Q: What is the target?

A: It is a bacterial protein with a xylose isomerase-like TIM barrel domain. The binder is a nanobody.

Q: These are the starting sequences.

Target: MTGAHKRLSVHNVTFYGAPPAELQAHWAALGVSRLSILDNQLLDPQFPMLLRRNDYTVEAVYHLFAGGHLTSDPGAAREALIAVIDAAASVGAHTVYLLTGGRTGLTWPQAAERFAAMVAPCAVRAKAAGVVLAVENASSLYADIHIAHTLRDTVALAEMSDLGICIDLFHCWAEGDFEAQLPRALPRTALIQLSDYVLGDRALPGRAVPGDGAIPIEAFVAQALAAGYAHGFDLELIGPRIEREGRLESARRACDVVGAMLDKLGG

Binder: DVQLVESGGGLVQPGGSLRLSCAASESGFFAFEAAWYRQGPGEQRELVAVIIIEGYALYADSVKGRFTISRDNAKNMVYLLMSNLRPEDTAVYYCNRKNSGPWGQGTQVTVSS

The two are predicted to dock like this:
Amino acid sequence: MTGAHKRLSVHNVTFYGAPPAELQAHWAALGVSRLSILDNQLLDPQFPMLLRRNDYTVEAVYHLFAGGHLTSDPGAAREALIAVIDAAASVGAHTVYLLTGGRTGLTWPQAAERFAAMVAPCAVRAKAAGVVLAVENASSLYADIHIAHTLRDTVALAEMSDLGICIDLFHCWAEGDFEAQLPRALPRTALIQLSDYVLGDRALPGRAVPGDGAIPIEAFVAQALAAGYAHGFDLELIGPRIEREGRLESARRACDVVGAMLDKLGG
Amino acid sequence: DVQLVESGGGLVQPGGSLRLSCAASESGFFAFEAAWYRQGPGEQRELVAVIIIEGYALYADSVKGRFTISRDNAKNMVYLLMSNLRPEDTAVYYCNRKNSGPWGQGTQVTVSS
């Protein structure tokens, strides 16, 4: 294979700590043309130049909203996210996806209303900039910085906020009503993130290479494609298992396995 | 400009423990990553621990199993719990995030009998 599947992106968090030249060497070795990145990578002016000179496309930019807690100052939270949206637009990113900030002492409905109100001007800015602003589902292990912990709650929050969704399958695959919620989520989905989970792994995070665990990734990809999902599949591989197995090799295997799924399914 | 204030250092006997704290003046400074560095006499500053998204922590081989990094995003704080300290852990300890300036004054940790 001369390159990764055109719908795959690799999240740069996999290579956390690598300088720009080493990152580029990894991307070249993987044959990827699409990347997901952390918002702070856009603060280094050399990084957007590296992307442009080598014709990389940015799939997604991660942002933790409100400095991680929803009781923060709304003006500061909005200013920070608008800056990320503008930077993402300047590199042609498809989406900016959020963790919302934690609810602190608020009830979930109070936190959801506060988030929707705080983020509303940013959503207007994102639309004007041609960037999809999305909210990610993530495990309740991250309740200190996030409130959308199930696919059901993520759909509800996205509807309240007029946002897209980032489906991280690793965080929601085992939910009891997953199959009922997926058709509601997919029409709003701007990004799908994939990794696997080996049953019994207690690491934080316990992510594994697609195919090595129990998550029914191929069935999920088939459902997404059948529902008309037309965006990318983002490979987010971090954690003690990924470190032990090797970051570059894990990413290569994930690209191969998910790429083969996409080829088989006609994605 | 962000200001970083490290604290919690001191003189401790080998095998002892210390807990370092770091405050950043800018809200959200540590939201996606936080790190501890150290610099021994005549040495270059070296990464000791980093915590990134999803709470994943990475450690230098020399401190793995003895040091624990954590953070509290609501308080904009990062911590380093150091246990089973050794004389070679003697250094000035600094917090930051990767490829960020400026640096704080640091906090001195001295491990000696």
């Amino acid at each position: 294979m001369t390159g990764a599947h055109k719908r795959l992106s690799v999240h740069n968090v996999t290579f956390y700590g690598a300088p720009p030249a080493e990152l580029q060497a990894h991307w070249a070795a993987l044959g990827v043309s699409r990347l997901s990145i952390l918002d702070n990578q856009l603060l280094d002016p050399q990084f957007p130049m590296l992307l442009r000179r080598n014709d990389y496309t940015v799939e997604a930019v991660y942002h933790l909203f409100a400095g991680g807690h929803l009781t923060s100052d709304p003006g500061a939270a909005r200013e920070a996210l608008i800056a990320v949206i503008d930077a993402a637009a300047s590199v042609g990113a498809h989406t900016v996806y959020l963790l919302t900030g934690g609810r602190t002492g608020l009830t979930w409905p109070q936190a959801a209303e506060r988030f929707a109100a705080m983020v509303a001007p940013c959503a207007v800015r994102a639309k004007a900039a041609g960037v999809v602003l999305a909210v990610e589902n993530a495990s309740s292990l991250y309740a200190d910085i996030h409130i959308a912990h199930t696919l059901r709650d993520t759909v509800a929050l996205a509807e309240m906020s007029d946002l897209g969704i980032c489906i991280d399958l690793f965080h929601c695959w085992a939910e009891g009503d997953f199959e009922a919620q997926l058709p509601r989520a997919l029409p709003r989905t701007a990004l799908i993130q994939l990794s696997d989970y080996v049953l019994g792994d207690r690491a934080l995070p316990g992510r594994a290479v697609p195919g090595d665990g129990a998550i029914p990734i191929e069935a999920f990809v088939a459902q997404a494609l059948a529902a008309g999902y037309a965006h990318g599949f983002d490979l987010e591989l971090i954690g003690p298992r990924i470190e032990r197995e090797g970051r570059l090799e894990s990413a290569r295997r994930a690209c191969d396995v998910v790429g083969a799924m996409l080829d088989k399914l006609g994605g | 400009d962000v200001q970083l204030v490290e604290s919690g250092g001191g003189l401790v006997q080998p095998g002892g423990s210390l807990r370092l704290s770091c405050a950043a003046s800018e809200s959200g400074f540590f939201a996606f990553e936080a790190a501890w560095y150290r610099q021994g006499p005549g040495e270059q500053r070296e990464l000791v621990a980093v915590i990134i998204i999803e709470g994943y922590a990475l450690y230098a081989d020399s401190v793995k199993g003895r040091f624990t990094i954590s953070r509290d995003n609501a308080k904009n704080m990062v911590y380093l719990l150091m246990s089973n300290l050794r004389p070679e852990d003697t250094a000035v300890y600094y917090c930051n995030r990767k490829n960020s300036g400026p640096w704080g004054q640091g906090t001195q940790v001295t491990v000696s009998s």

Where is the site?

A: On the target, it spans strand residues such as L38 and Y62, loop residues such as Y16, Y142 and R207, and helix residues such as P240 and E243. Numbering is sequential along each chain, with no antibody scheme. All structures and binding outcomes here are computed rather than measured. Each mutant is built on and compared with the reference, the best design so far.

Q: If the binder carries F32V+Y56I, does its predicted binding get stronger?

A: No, it is predicted to weaken. Originally, binder F32 in CDR1 rests against target L38, N40 and Y62, while Y56 in CDR2 lies on target P205, G239 and P240 and hydrogen bonds to the G239 backbone. The mutant has no reliable pose, so its contacts and each edit's role are unknown. The starting design remains the reference.

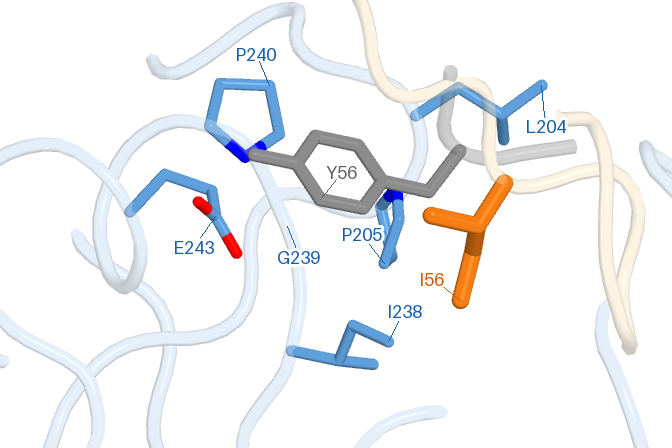
Y56I near target P205, G239 and P240, with the old side chain gray, the new one orange and target residues blue. Only one of the repeated predictions is pictured each time, with dashes for its possible hydrogen bonds; the discussion ignores those that don't recur across predictions.

Q: What is the expected effect of K98H?

A: Essentially none. In CDR3, binder K98 touches target G17 and hydrogen bonds to its backbone, whereas histidine leans on target N40. The exchange appears to be even, and the edit is not kept.

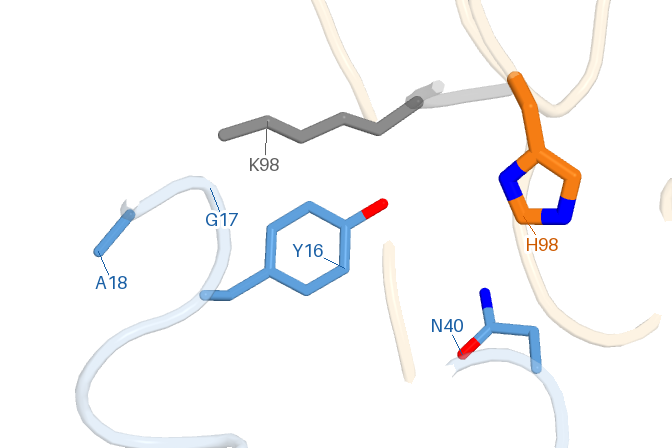
K98H near target G17 and N40.

Q: Does Y56F push affinity up or down?

A: Up, and by a lot in the prediction. Removing the hydroxyl costs the hydrogen bond to the target's G239 backbone, but the ring keeps P205, G239 and P240 and adds I238 and E243. This largely nonpolar patch probably suits a ring with no polar group to accommodate. Binder E54 also ends up farther from the like charge of target E136, while A74 leaves target H69. This mutant becomes the reference.

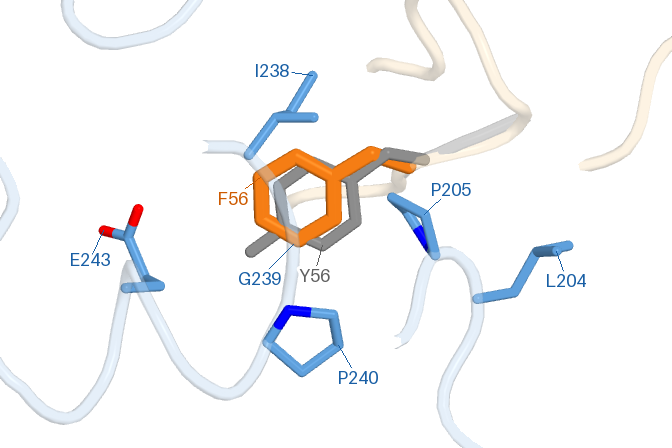
Y56F among target P205, I238, G239, P240 and E243.

Q: Is E33D+F56Y likely to hurt the interaction?

A: Yes, it is predicted to. The shorter acid at binder position 33 in CDR1 still touches and hydrogen bonds to target Y16. With tyrosine back at 56, both that residue and binder L58 lose target E243. Undoing Y56F could explain the decline, leaving the effect of E33D unclear. Neither edit is kept.

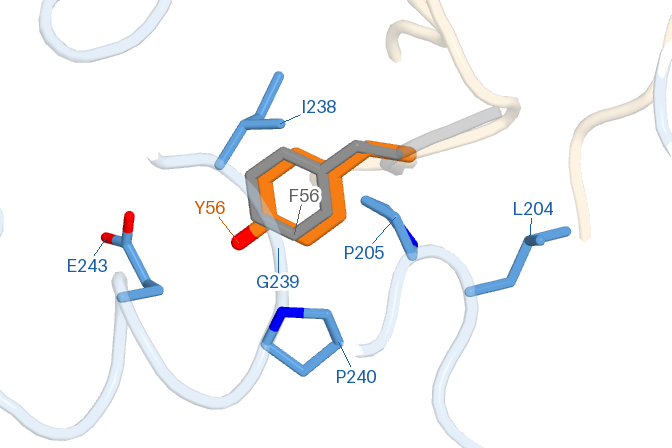
F56Y beside target I238, P240 and E243.

Q: Does L58N make the modelled binding stronger?

A: No, much weaker. Binder L58 in CDR2 lies against target E243. Asparagine instead hydrogen bonds to the target's Y16 backbone and touches G17, and the pose shifts. Binder F56 finds additional partners, but I53 loses target V13 and E54 loses target Y142. Leucine may help hold the arrangement that those contacts need, and it stays.

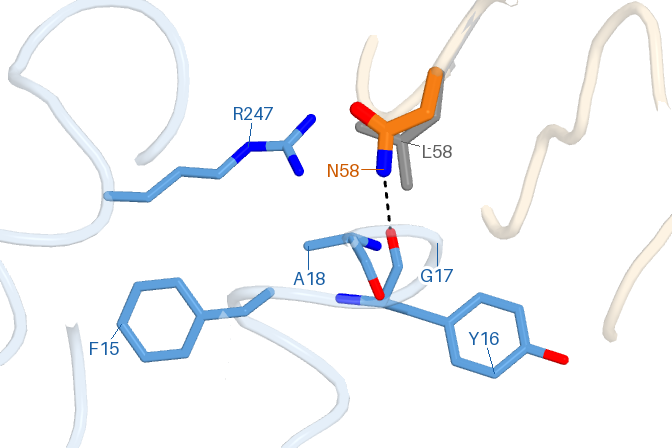
L58N near target Y16 and G17, with the old binder laid onto the new pose.

Q: What effect is expected from I53F?

A: It is expected to diminish binding. Binder I53 in CDR2 nestles against target V13 and Y62. Phenylalanine keeps these and reaches L38, E236 and I238, yet touching more residues brings no benefit. The ring may be too bulky, or poorly placed beside the charged E236. The reference is unchanged.

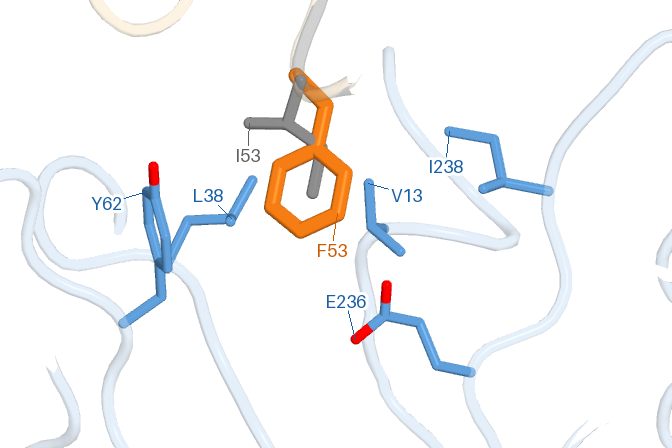
I53F among target V13, L38, Y62, E236 and I238.

Q: Which way does F32T+K98P move affinity?

A: Sharply up, according to the prediction. In the reference, binder F32 presses on target L38, D39 and Y62, while threonine only grazes Y62 and L64. Binder K98 touches target G17, while proline just brushes Y16. Binder E33 gains a hydrogen bond to target N40, and I52 loses target I238.

A smaller residue at 32 may let its neighbors settle, and proline may stiffen CDR3, but neither edit can be credited alone. Both join Y56F in the new reference.

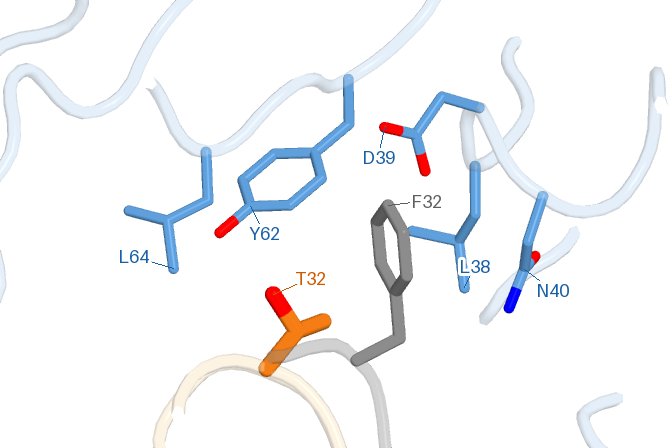
F32T near target L38, D39, Y62 and L64.

Q: Would T32E harm the interaction?

A: Yes, severely, in the model. Where binder T32 makes only light contact, glutamate lies against target Y62 and L64 and hydrogen bonds to Y62. Meanwhile binder I53 loses target V13 and I238. Placing a charge against these hydrophobic side chains, and disturbing I53, plausibly costs more than the bond repays. Threonine stays.

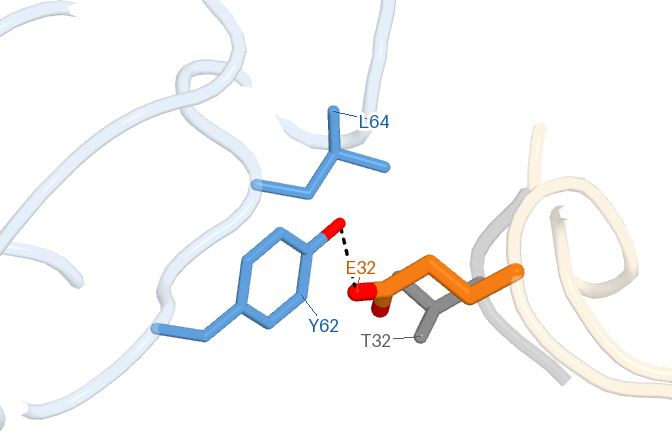
T32E beside target Y62 and L64.

Q: With F56Y+L58P, is binding predicted to strengthen?

A: No, it is predicted to weaken. Tyrosine at 56 keeps most of the ring's contacts and hydrogen bonds to target E243. Proline at 58 gives up leucine's contact with E243 and finds no lasting partner. Binder A31 and T32 gain contacts, but framework N73 loses its hydrogen bond to target D144. Either edit could be responsible, and both are dropped.

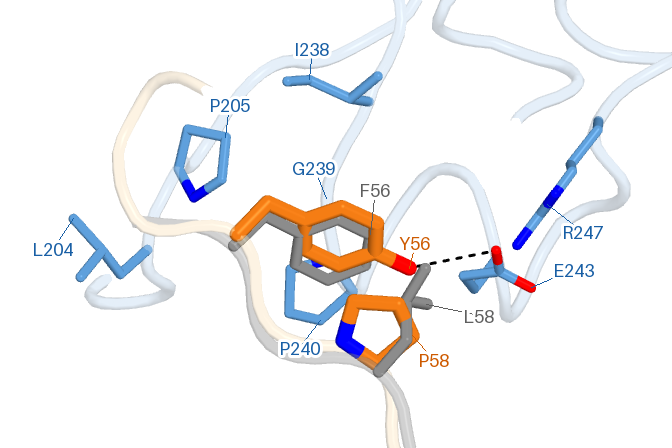
F56Y+L58P near target P205, P240 and E243.

Q: What is V50L expected to do?

A: It is expected to diminish binding greatly. Valine and leucine at this CDR2 position both rest on target Y16. Nearby, target I238 trades binder I53 for I52, and binder P98 moves closer to Y16. These modest changes do not fully explain so large a loss, though the longer side chain may crowd a snug fit. Valine stays.

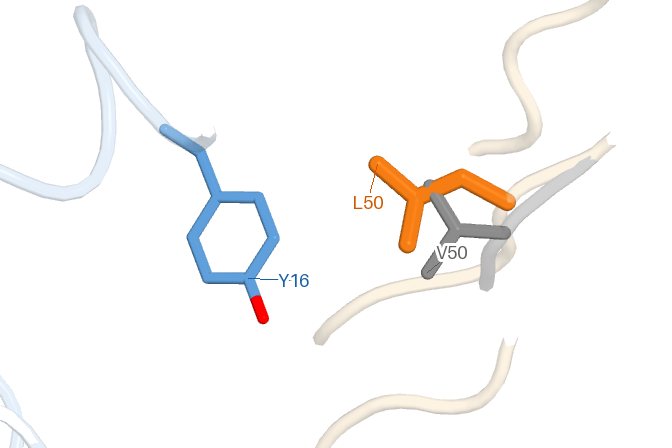
V50L against target Y16.

Q: Does affinity rise or fall with G28L+L58I?

A: The predicted affinity falls steeply. Binder G28 in CDR1 skims target G67 and H69, and leucine there makes no consistent contact. Isoleucine at 58 meets target Y16 instead of E243. The pose shifts, and binder E33 loses its hydrogen bonds to target Y16 and N40. New contacts, including a salt bridge from binder K64 to target E243, apparently cannot compensate. The two edits' effects cannot be separated, and neither is kept.

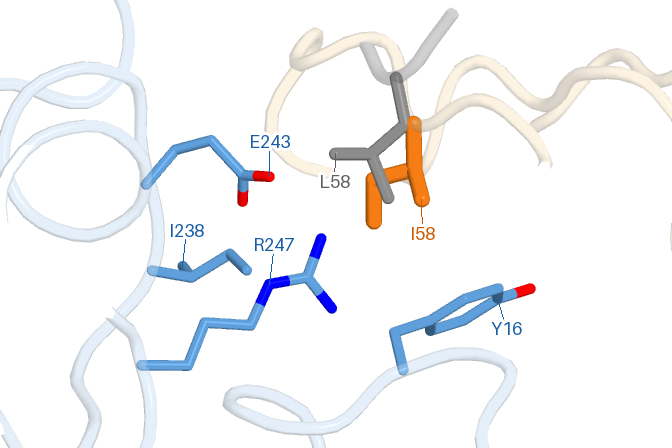
L58I near target Y16 and E243.

Q: Is G28E+G55N likely to damage binding?

A: Yes, the predicted damage is large. Binder E28 now leans on target H69. In CDR2, G55 only grazes target Y142 and L204, whereas asparagine sits against L204. Binder E54 also gains target I238, so the contacts do not explain the decline. One or both glycines may permit a backbone shape that other residues resist. The reference keeps both.

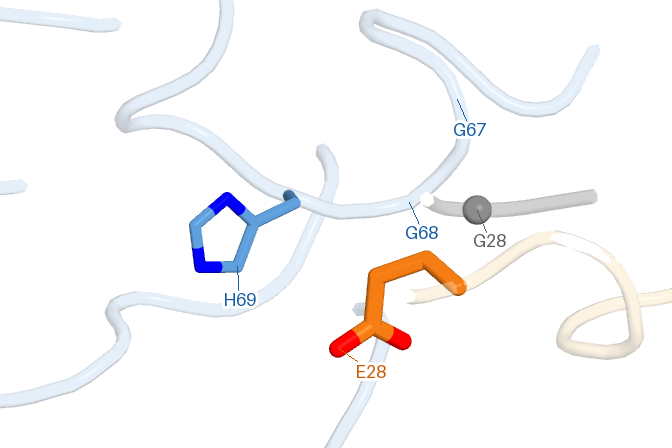
G28E near target G67 and H69.

Q: Would G55P strengthen the modelled binding?

A: No, it would weaken it greatly. Proline fits more closely against target Y142 and L204 than glycine does, but binder E54 loses its packing against Y142 and I53 loses target I238. Proline restricts the backbone, so it may distort the loop that positions these neighbors. Glycine stays.

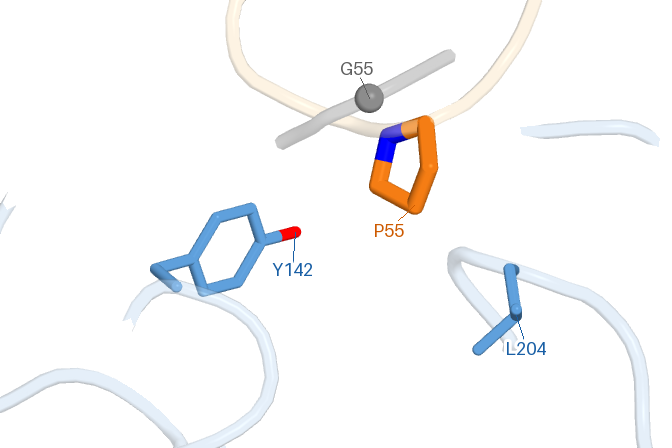
G55P beside target Y142 and L204.

Q: What is the expected result of T32P+F56Y?

A: Reduced binding is expected. Proline at binder position 32 settles against target L64, which threonine only brushes. Tyrosine at 56 regains the hydrogen bond to the target's G239 backbone but loses E243, and binder L58 moves from target E243 to Y16. This fits the earlier preference for phenylalanine, though proline's share is unknown. Neither edit is adopted.

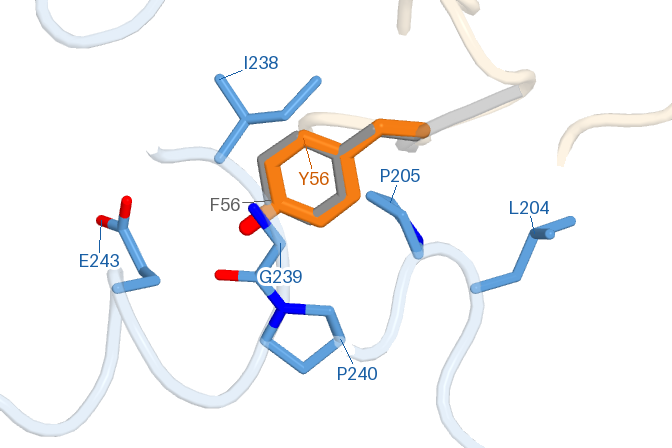
F56Y near target G239, P240 and E243.

Q: Does I53M send affinity up or down?

A: Down, the model suggests. In the current reference, binder I53 touches target V13, L38, Y62 and I238. Methionine keeps all but I238. Since phenylalanine also fares worse, hydrophobicity alone seems insufficient, and isoleucine's compact, branched shape probably matters. It stays.

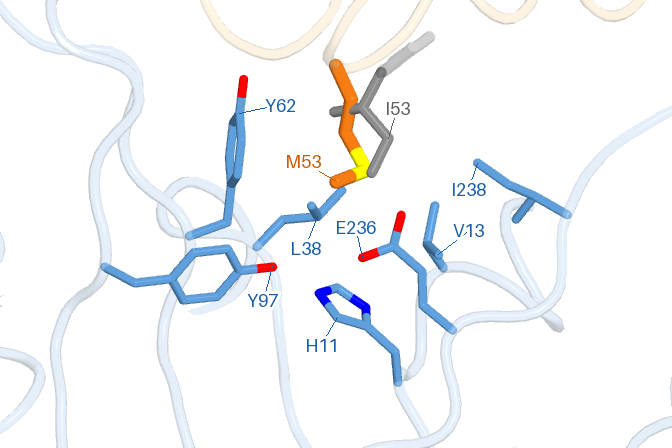
I53M among target V13, L38, Y62 and I238.

Q: Is G28S+F56L likely to hurt binding?

A: Yes, a large loss is predicted. Serine at binder position 28 turns a glancing contact into a hydrogen bond with the target's G67 backbone. Leucine at 56 keeps target I238, G239 and P240 but loses P205 and E243. Binder I53 also loses I238, and E54 approaches the like charge of target E136. Leucine may cover the patch less well than a ring, but replacing the glycine could contribute too. Both edits are dropped.

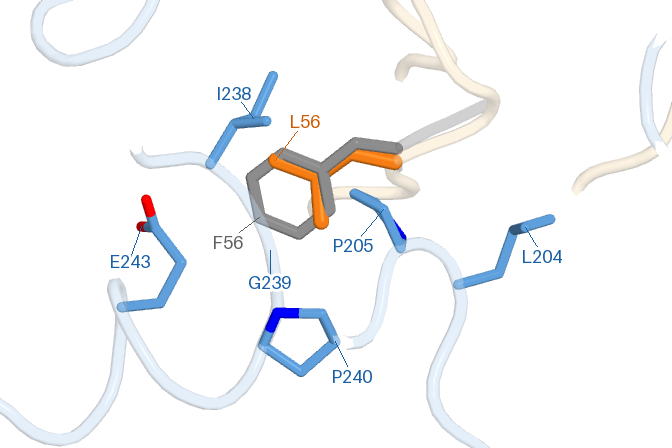
F56L near target P205, I238, P240 and E243.

Q: Which design is best overall?

A: The one carrying F32T+Y56F+K98P. It has a confidently modelled interface and is predicted to bind far better than the start.

Final sequence: DVQLVESGGGLVQPGGSLRLSCAASESGFFATEAAWYRQGPGEQRELVAVIIIEGFALYADSVKGRFTISRDNAKNMVYLLMSNLRPEDTAVYYCNRPNSGPWGQGTQVTVSS

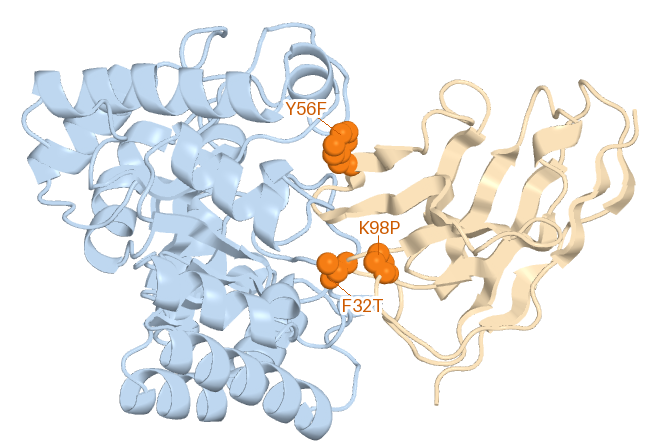
The final complex, with the target pale blue, the binder pale orange and side chains that differ from the start as orange spheres.

Q: What does this target want from a binder?

A: The predictions favor an interface carried mainly by CDR2: phenylalanine at 56 on the target's P205 and I238 to P240 patch, isoleucine at 53 against target V13, L38, Y62 and I238, and leucine at 58 beside target E243. Target Y16 is best met by valine at 50, with binder I52 and E33 alongside. Threonine at 32 and proline at 98 are favored as a pair.

Polar contacts complete the modelled interface. Binder E33 hydrogen bonds to target Y16 and N40, and N73 to target D144. Binder E54 bonds to target Y142 and H171 and forms a salt bridge with R207, despite lying near the acidic D168 and E236. Positions 54 and 73 are never varied, so their preferences remain open.

The predictions argue against a hydroxyl on the ring at 56, glutamate at 32, leucine at 50, phenylalanine or methionine at 53, and asparagine at 58. They favor keeping glycine at 55 and, less certainly, at 28, which changes only alongside other edits. Throughout, a new hydrogen bond or closer contact tends not to help when neighboring residues lose their fit.